Target, a DUF4258 domain-containing protein from Rhodothermales: MTAARPTLTVDRVHYPKASGRYRMSKHAEQQMYARSLSGTEVRRGLRFGRVVFARGAAHFVLGRNEVDRYEAVRPGDNGLQLVVSALSDGTIVTLYRNREDLPRA

Starting design, an 80-residue minibinder: MSKNESKKESEEDFEEYSDNLVVAIPFAKSMIKKGGSKGILEEIESMNSKLQELIKNYPEFAKKEPKKVAKLKRLLKELQ

Modelled complex:
Amino acid sequence: MTAARPTLTVDRVHYPKASGRYRMSKHAEQQMYARSLSGTEVRRGLRFGRVVFARGAAHFVLGRNEVDRYEAVRPGDNGLQLVVSALSDGTIVTLYRNREDLPRA
Amino acid sequence: MSKNESKKESEEDFEEYSDNLVVAIPFAKSMIKKGGSKGILEEIESMNSKLQELIKNYPEFAKKEPKKVAKLKRLLKELQ
């Protein structure tokens, strides 16, 4: 019996930039385990992260500005980056932490 | 896990890793060009290593999708 891939469902009311059902790719799930990241941190990235579009993919970033702006974003979230295939019903391709300052706009 | 179940799971992995790389490589090229983080390169290297292992063990997966494999080879070359 093959285990189903994990999914993350987000609604439009609480997640202004991403919606629907996101599949957690096997690679992204392995990175969560390796880096001690949880679904809660991923949800914060999708909810509060700034979005950078490039070449048909979206990049959600939690940086210093987001930590300062949102009480719900914890200091430890600084540097979280998510690469997703779409803003609706996509796949979380990978994720990682980057502590360097990120481009603003 | 039987050999047939392992091959089916490996074929799913091949599709997922190849689809992930098709998304991630062009994105990484754009981010690096703009002075962004190098962390995405480590992710791409990891995913590609697993994809190459799958192709080595199951060459038929790549033969079913020759255009996708050729595209990935080109994208990886351009990233370097």

The binder lays two helices across a site made of a target helix bearing Lys26 and His27, strands bearing Ala54, His59, Val83, Val93, Thr94 and Tyr96, and loops bearing Arg5 and Arg55. Every verdict on binding comes from a computed assessment of the interface, and the structures too are modelled, not measured. Each design is compared with the reference, the best design so far.

Does E5Y/P26E/E43S do anything to binding at all? In the binder's first helix, Glu5 has no lasting contact and Pro26 rests on target Arg55. In the second, Glu43 hydrogen-bonds to target His27 and Thr94, touches Gln31 and pairs with Arg35.

Prediction: Yes, it strengthens modelled binding greatly, and this becomes the reference. Tyr5 reaches target Met1 and Lys26, Glu26 stays on Arg55, and binder Ser30 and Met31 settle against target Ala54. Ser43 loses the salt bridge but keeps the hydrogen bonds. Its smaller size may allow a closer fit, though no substitution is tested alone.

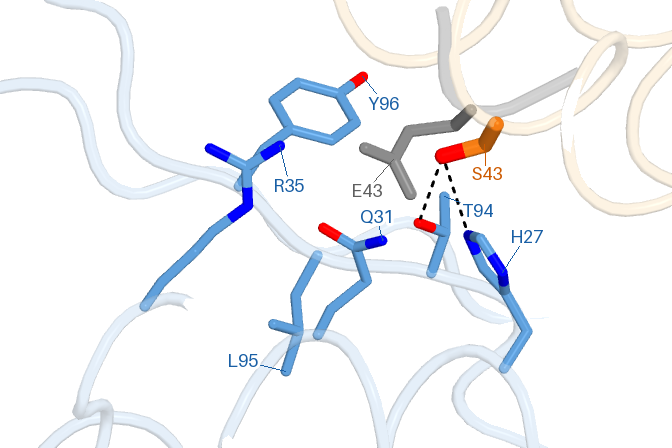
E43S among target His27, Arg35 and Thr94, with the old side chain gray, the new one orange and target residues blue. Dashes in these pictures mark polar contacts in a single prediction; a bond that most other predictions lack is treated as absent in the text.

Would you rate F27S/G39P as positive, negative or null for affinity? Binder Phe27 lies against target Ala54, Ala57, Ala58, His59 and Val83, while Gly39, in the second helix, grazes target Tyr96 and Asp101.

Prediction: Positive, most likely, and both substitutions are kept. Ser27 hydrogen-bonds to target His59 and, backbone to backbone, Arg55. Pro39 meets target Tyr96 and Asn98, and binder Gly36 gains a backbone bond to target Asp101. Polar bonds and proline packing may together outweigh the lost aromatic ring.

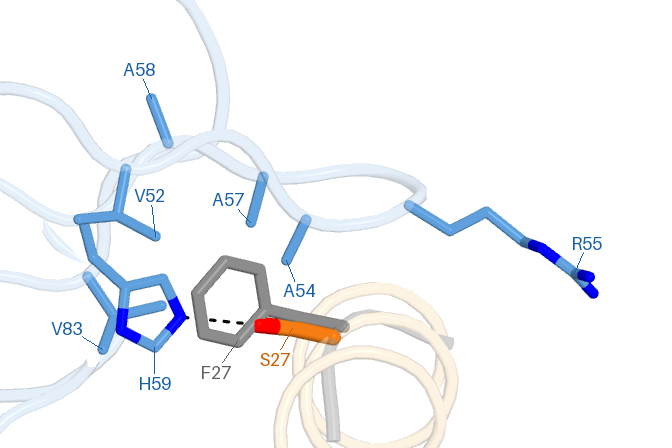
F27S beside target Ala54, Arg55, His59 and Val83.

Is Y5L/V23F an improvement over the reference? Binder Tyr5 by now has no stable contact, and Val23, in the first helix, sits against target Ser85 and Val93.

Prediction: No, it is a large step backward. Leu5 finds no partner, and Phe23 touches target Ser85 but loses Val93. The ring may be too bulky for this spot, although Y5L could contribute.

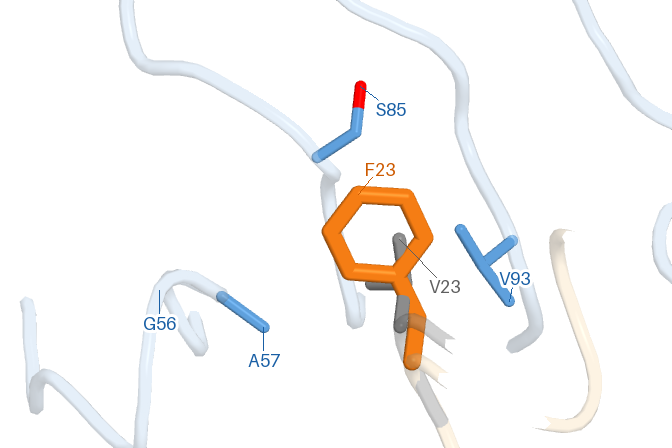
V23F beside target Ser85 and Val93.

If D13T/E16Q/I40Y were made, would you expect a stronger or weaker binder? Binder Asp13 and Glu16 form salt bridges with target Lys26 and Arg5 respectively. Ile40, in the second helix, leans on target Val83 and Tyr96.

Prediction: Much weaker, with no reliable placement on the target. Removing acids that face basic residues and enlarging a hydrophobic contact could each be costly.

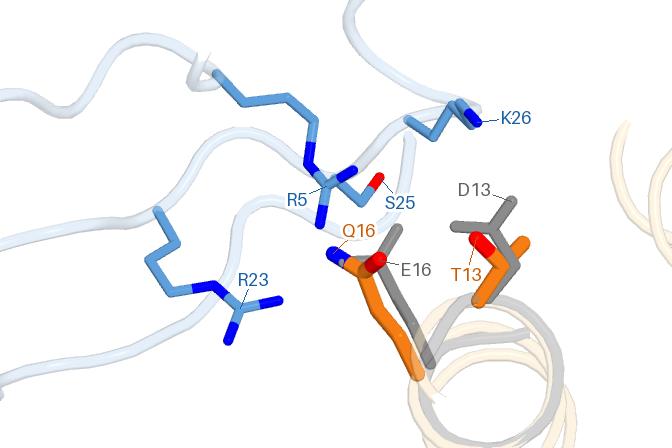
E16Q and D13T overlaid on the reference pose, near target Arg5 and Lys26.

Is the interaction likely to be reinforced by E26S/P39A? Binder Glu26 lies along target Arg55, and Pro39 against target Tyr96 and Asn98.

Prediction: No, it is likely left as is, and the reference stands. Ser26 only brushes target Arg55, Ala39 keeps Tyr96 alone, and the backbone bond to target Asp101 passes from binder Gly36 to Ser37. Neither original side chain seems essential.

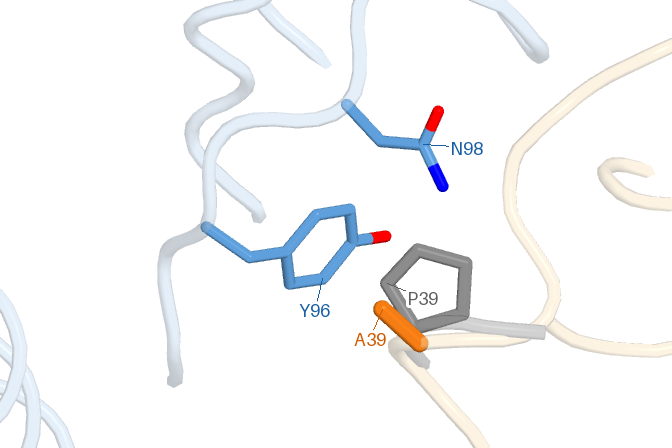
P39A beside target Tyr96 and Asn98.

Is binding lost with V23L/I40D? Binder Val23 contacts target Ser85 and Val93, and Ile40 contacts target Val83 and Tyr96.

Prediction: Yes, computed binding declines sharply, and no dependable pose emerges. Burying aspartate's charge against hydrophobic residues is a plausible cause, though the longer Leu23 may also fit poorly.

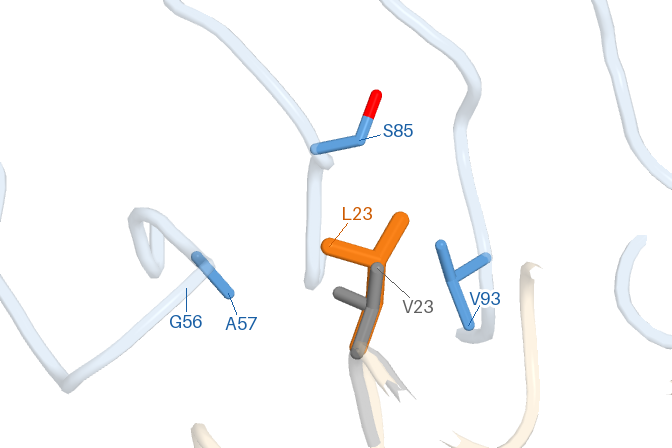
V23L overlaid on the reference pose, near target Ser85 and Val93.

Does M31S/K34L have any effect on binding? Late in the first helix, binder Met31 touches target Ala54, His59 and Pro103, while Lys34 hydrogen-bonds to the target backbone at Phe53 and Arg104.

Prediction: Yes, it weakens modelled binding. Ser31 hardly reaches target His59, Leu34 holds no contact, and binder Gly36 lets go of target Asp101. Serine probably lacks the reach for packing, and leucine's side chain cannot donate a hydrogen bond.

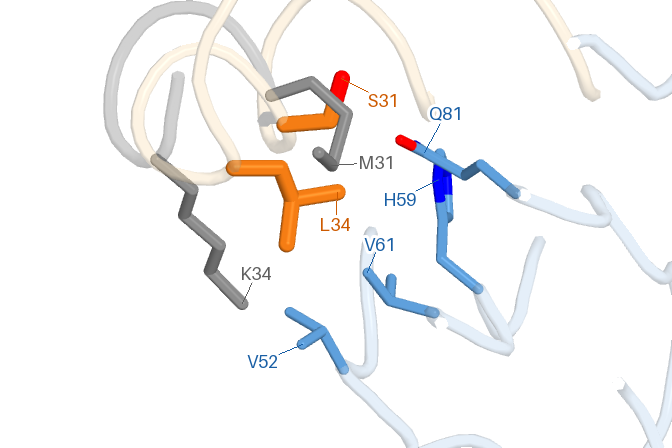
K34L and M31S near target Val52 and His59, with the old binder overlaid on the new pose.

Is A24E/S46D positive, negative or null for affinity? Binder Ala24 only skims target Val93, and Ser46, on the other helix, skims target His27.

Prediction: Strongly negative, most likely. The binder has no convincing placement, so contacts cannot explain the result. Even lightly touching positions may lack room for a larger, charged group.

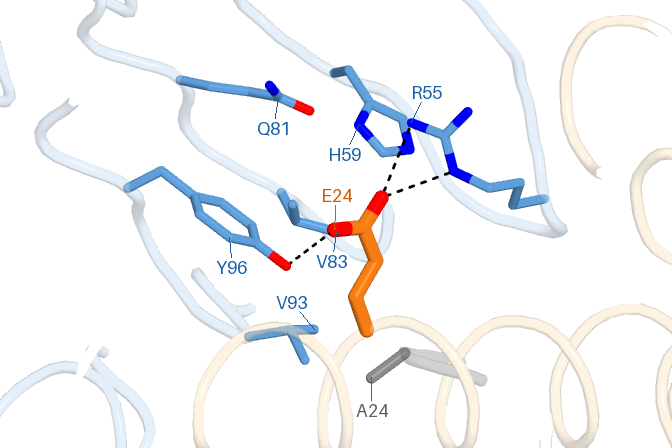
A24E with target His59, Val83, Val93 and Tyr96.

Does E9M/E16A improve on the reference? Binder Glu9 grazes target Met1 and Thr2. Glu16 pairs with target Arg5, rests on Ser25 and hydrogen-bonds to the Lys26 backbone.

Prediction: No, it is a long step backward, and the pose is uncertain. Alanine cannot supply Glu16's polar contacts, which makes E16A the likelier cause.

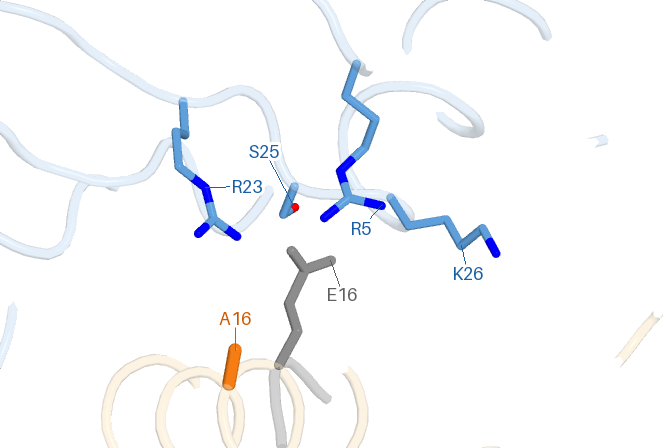
E16A overlaid on the reference pose, near target Arg5, Ser25 and Lys26.

Would Y17Q/N20Y/S46Q give a stronger or weaker binder? In the first helix, binder Tyr17 lies on target Lys26 and Asn20 on target Val93. Ser46 lightly touches target His27.

Prediction: Far weaker, without a trustworthy pose. Losing a ring at binder position 17 or crowding one into position 20 might explain it, but neither is separated from S46Q.

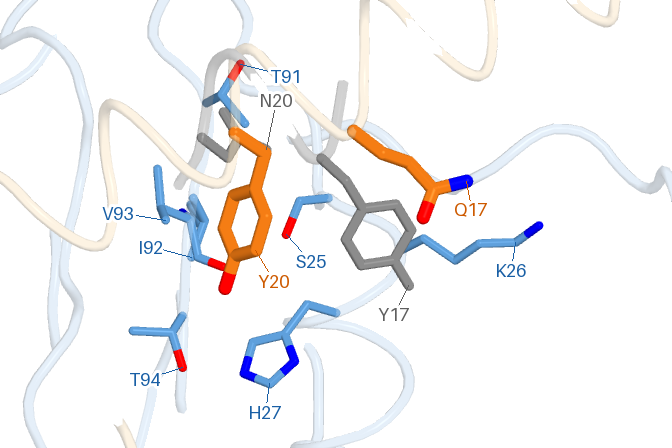
N20Y and Y17Q overlaid on the reference pose, near target Lys26, His27 and Val93.

Is G35N/I40D likely to reinforce the interaction? Gly35, in the loop between the binder's helices, brushes target Asp101 and Pro103. Ile40 covers target Val83 and Tyr96.

Prediction: No, it is likely undermined severely. As in the earlier design carrying Asp40, no clear pose forms, which suggests that this hydrophobic patch disfavors an acid. Losing the flexible glycine may add to the cost.

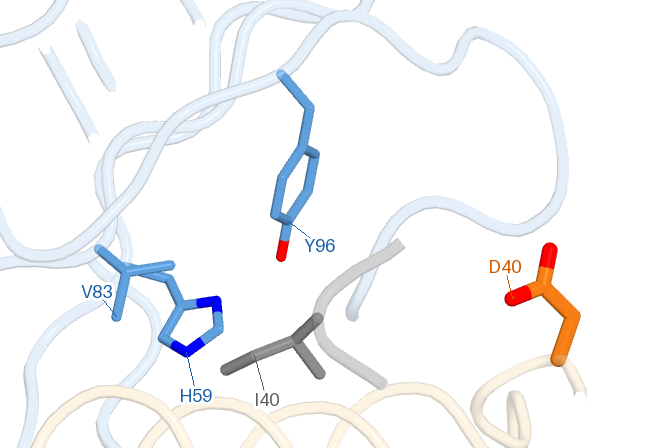
I40D overlaid on the reference pose, near target His59, Val83 and Tyr96.

Does I40Y/S46N cost any binding? Binder Ile40 sits on target Val83 and Tyr96, with Ser46 at the edge of target His27.

Prediction: Yes, expected binding falls steeply. Tyr40 touches target His59 and Tyr96 but leaves Val83. The binder shifts, and its Ser43 no longer nestles against target His27 and Thr94. The larger ring may lever the second helix out of place.

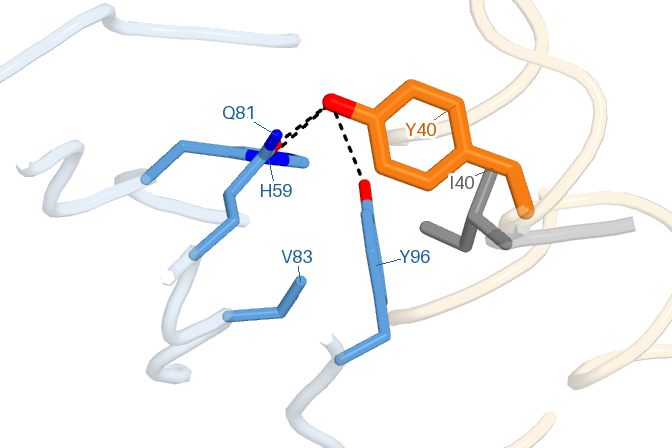
I40Y among target His59, Gln81, Val83 and Tyr96.

Does G35H/G36A change binding at all? In the binder's loop, Gly35 skims target Asp101 and Pro103, and Gly36 hydrogen-bonds to Asp101 through its backbone.

Prediction: Yes, it greatly weakens modelled binding and leaves the pose unresolved. Glycine allows backbone angles that strain other residues, and this turn may need them.

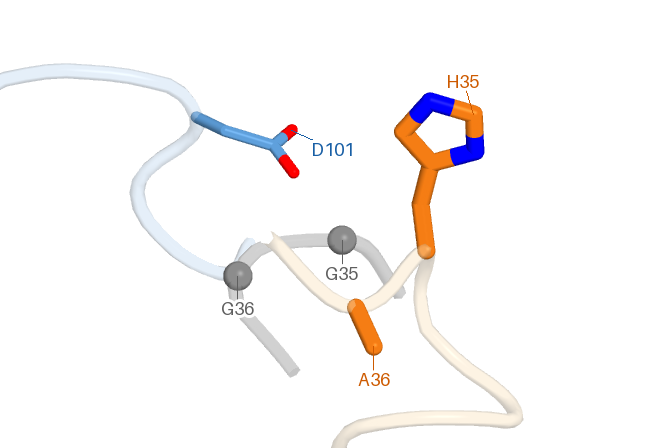
G36A and G35H overlaid on the reference pose, near target Asp101.

How does E9N/E16Q/G36Q rate for affinity: positive, negative or null? Binder Glu9 grazes the target's N-terminus, Glu16 engages target Arg5, Ser25 and Lys26, and Gly36 bonds to target Asp101.

Prediction: Negative, most likely. Gln16 keeps target Ser25 and Lys26 but loses the salt bridge to Arg5, which binder Asp13 takes up. Gln36 scarcely meets target Asp101, and binder Ile40 slips off target Val83. The missing charge and the altered loop may both matter.

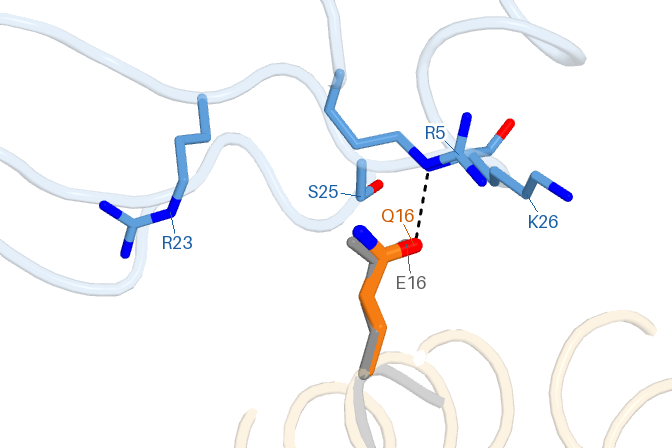
E16Q beside target Arg5, Ser25 and Lys26.

Is E16W/S27T/G35L an improvement over the reference? Binder Glu16 pairs with target Arg5, Ser27 bonds to target Arg55 and His59, and Gly35 brushes target Asp101 and Pro103.

Prediction: No, it is a major step backward, with no reliable pose. The design removes a charge, adds a branch at a close contact and probably stiffens the loop, and any of these could be responsible.

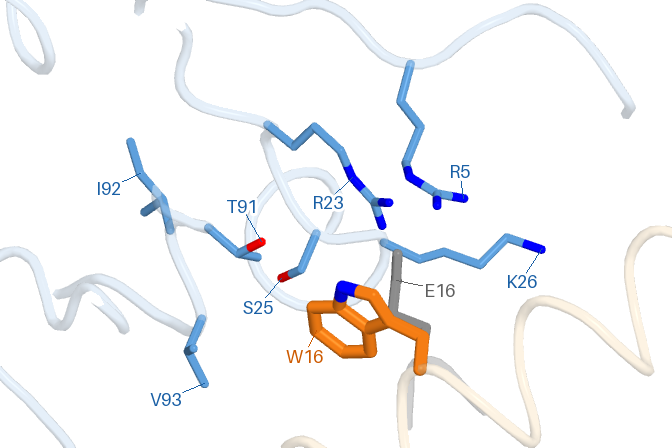
E16W overlaid on the reference pose, near target Arg5, Ser25 and Lys26.

If S30E/I40L were made, would you call the result stronger or weaker? Binder Ser30 touches target Ala54, and Ile40 touches target Val83 and Tyr96.

Prediction: Stronger, and this becomes the reference. Glu30 keeps target Ala54 and hydrogen-bonds to the Arg55 backbone, while binder Ser27 gains a bond to the Ala54 backbone. Leu40 retains target Tyr96 but not Val83. The added bonds may supply the gain while leucine preserves enough packing, but the substitutions are not tested apart.

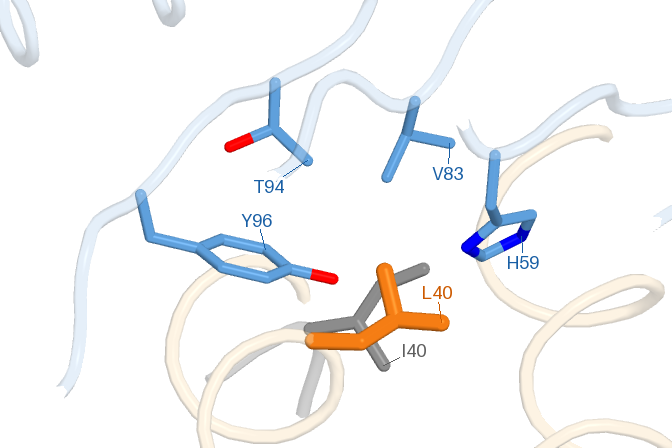
I40L among target His59, Val83, Thr94 and Tyr96.

Is the interaction likely to be reinforced by Y17V/S43N/M47Q? Binder Tyr17, Ser43 and Met47 now all gather around target His27, and Ser43 hydrogen-bonds to it and to target Thr94.

Prediction: No, it is likely undermined badly, and no settled pose appears. Changing these neighbors together probably dismantles the fit around the target histidine.

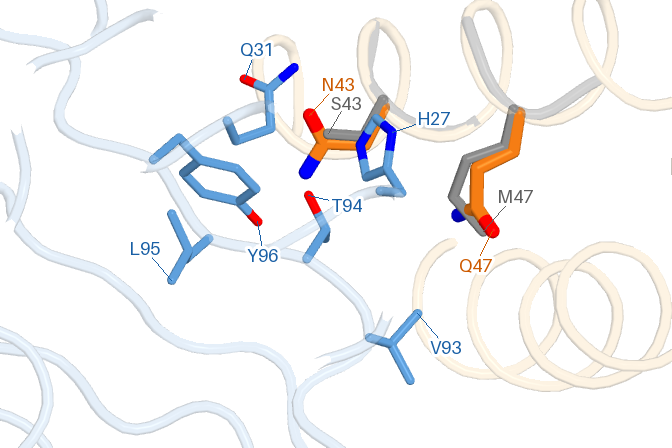
S43N and M47Q overlaid on the reference pose, near target His27 and Thr94.

Is binding lost with A24G/E30L/S43Q? Binder Ala24 grazes target Val93, Glu30 holds target Ala54 and Arg55, and Ser43 bonds to target His27 and Thr94.

Prediction: Yes, computed binding drops greatly. The binder moves, and none of the new residues keeps a stable contact. Leucine cannot replace glutamate's hydrogen bond, glutamine may be too long for serine's place, and glycine may loosen the helix.

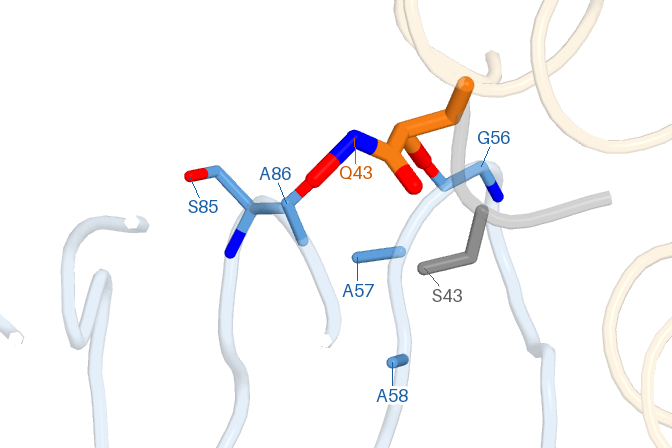
S43Q near target Gly56, Ala57 and Ser85, with the old binder overlaid on the new pose.

Does E26P/K34R do anything to binding? Binder Glu26 rests on target Arg55, and Lys34 hydrogen-bonds to the backbone of target Phe53.

Prediction: Not really, it is neutral, and the reference stands. Arg34 bonds to the target backbone at Phe53 and Arg104, but Pro26 only skims target Arg55, and binder Glu30 loses its bond there. The gains and losses may cancel.

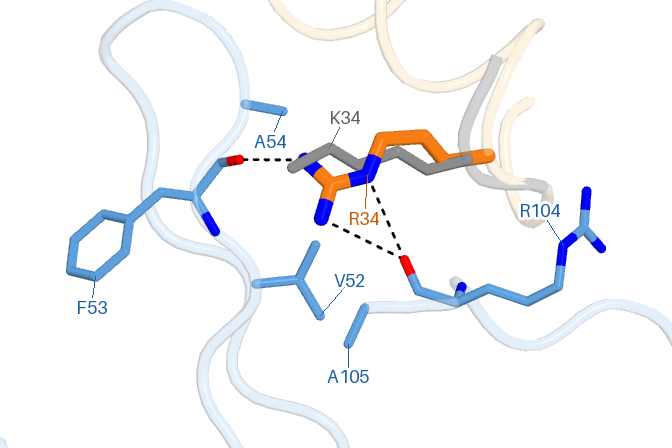
K34R beside target Phe53 and Arg104.

The best design overall carries E5Y/P26E/F27S/S30E/G39P/I40L/E43S and is predicted to bind far better than the start, with a confidently modelled interface. Its sequence is: MSKNYSKKESEEDFEEYSDNLVVAIESAKEMIKKGGSKPLLESIESMNSKLQELIKNYPEFAKKEPKKVAKLKRLLKELQ

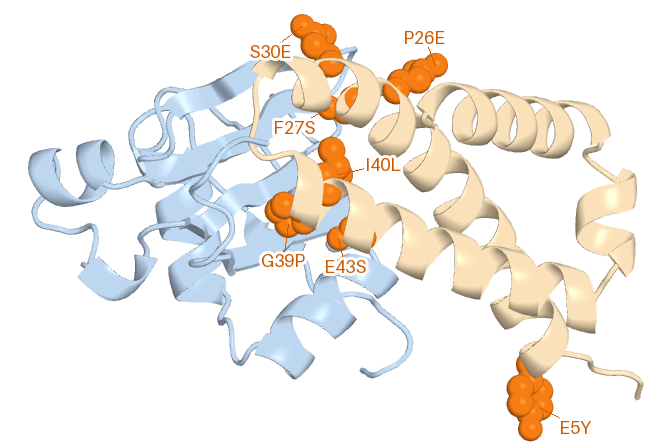
The whole final complex, with the target pale blue, the binder pale orange and side chains that differ from the start as orange spheres.

What does this target want from a binder? Because substitutions come in groups, each preference is an inference. Along the binder's first helix, the predictions favor acids at 13 and 16, facing target Lys26 and Arg5. They also favor a small polar residue at 27, glutamate at 30, a long hydrophobic side chain at 31 and lysine or arginine at 34, which together engage target Phe53 to Arg55 and His59. On the second helix, they favor an aliphatic residue at 40 against target Tyr96 and serine at 43 against target His27 and Thr94, with binder Tyr17 and Met47 flanking the histidine. Binder positions 26 and 39 appear more forgiving.

The predictions disfavor designs that remove the charge at binder position 16, put aspartate or tyrosine at 40, or replace the loop glycines at 35 and 36. They also weigh against designs with larger side chains at 20, 23 and 24, near target Val93, or at 43 and 46, near target His27.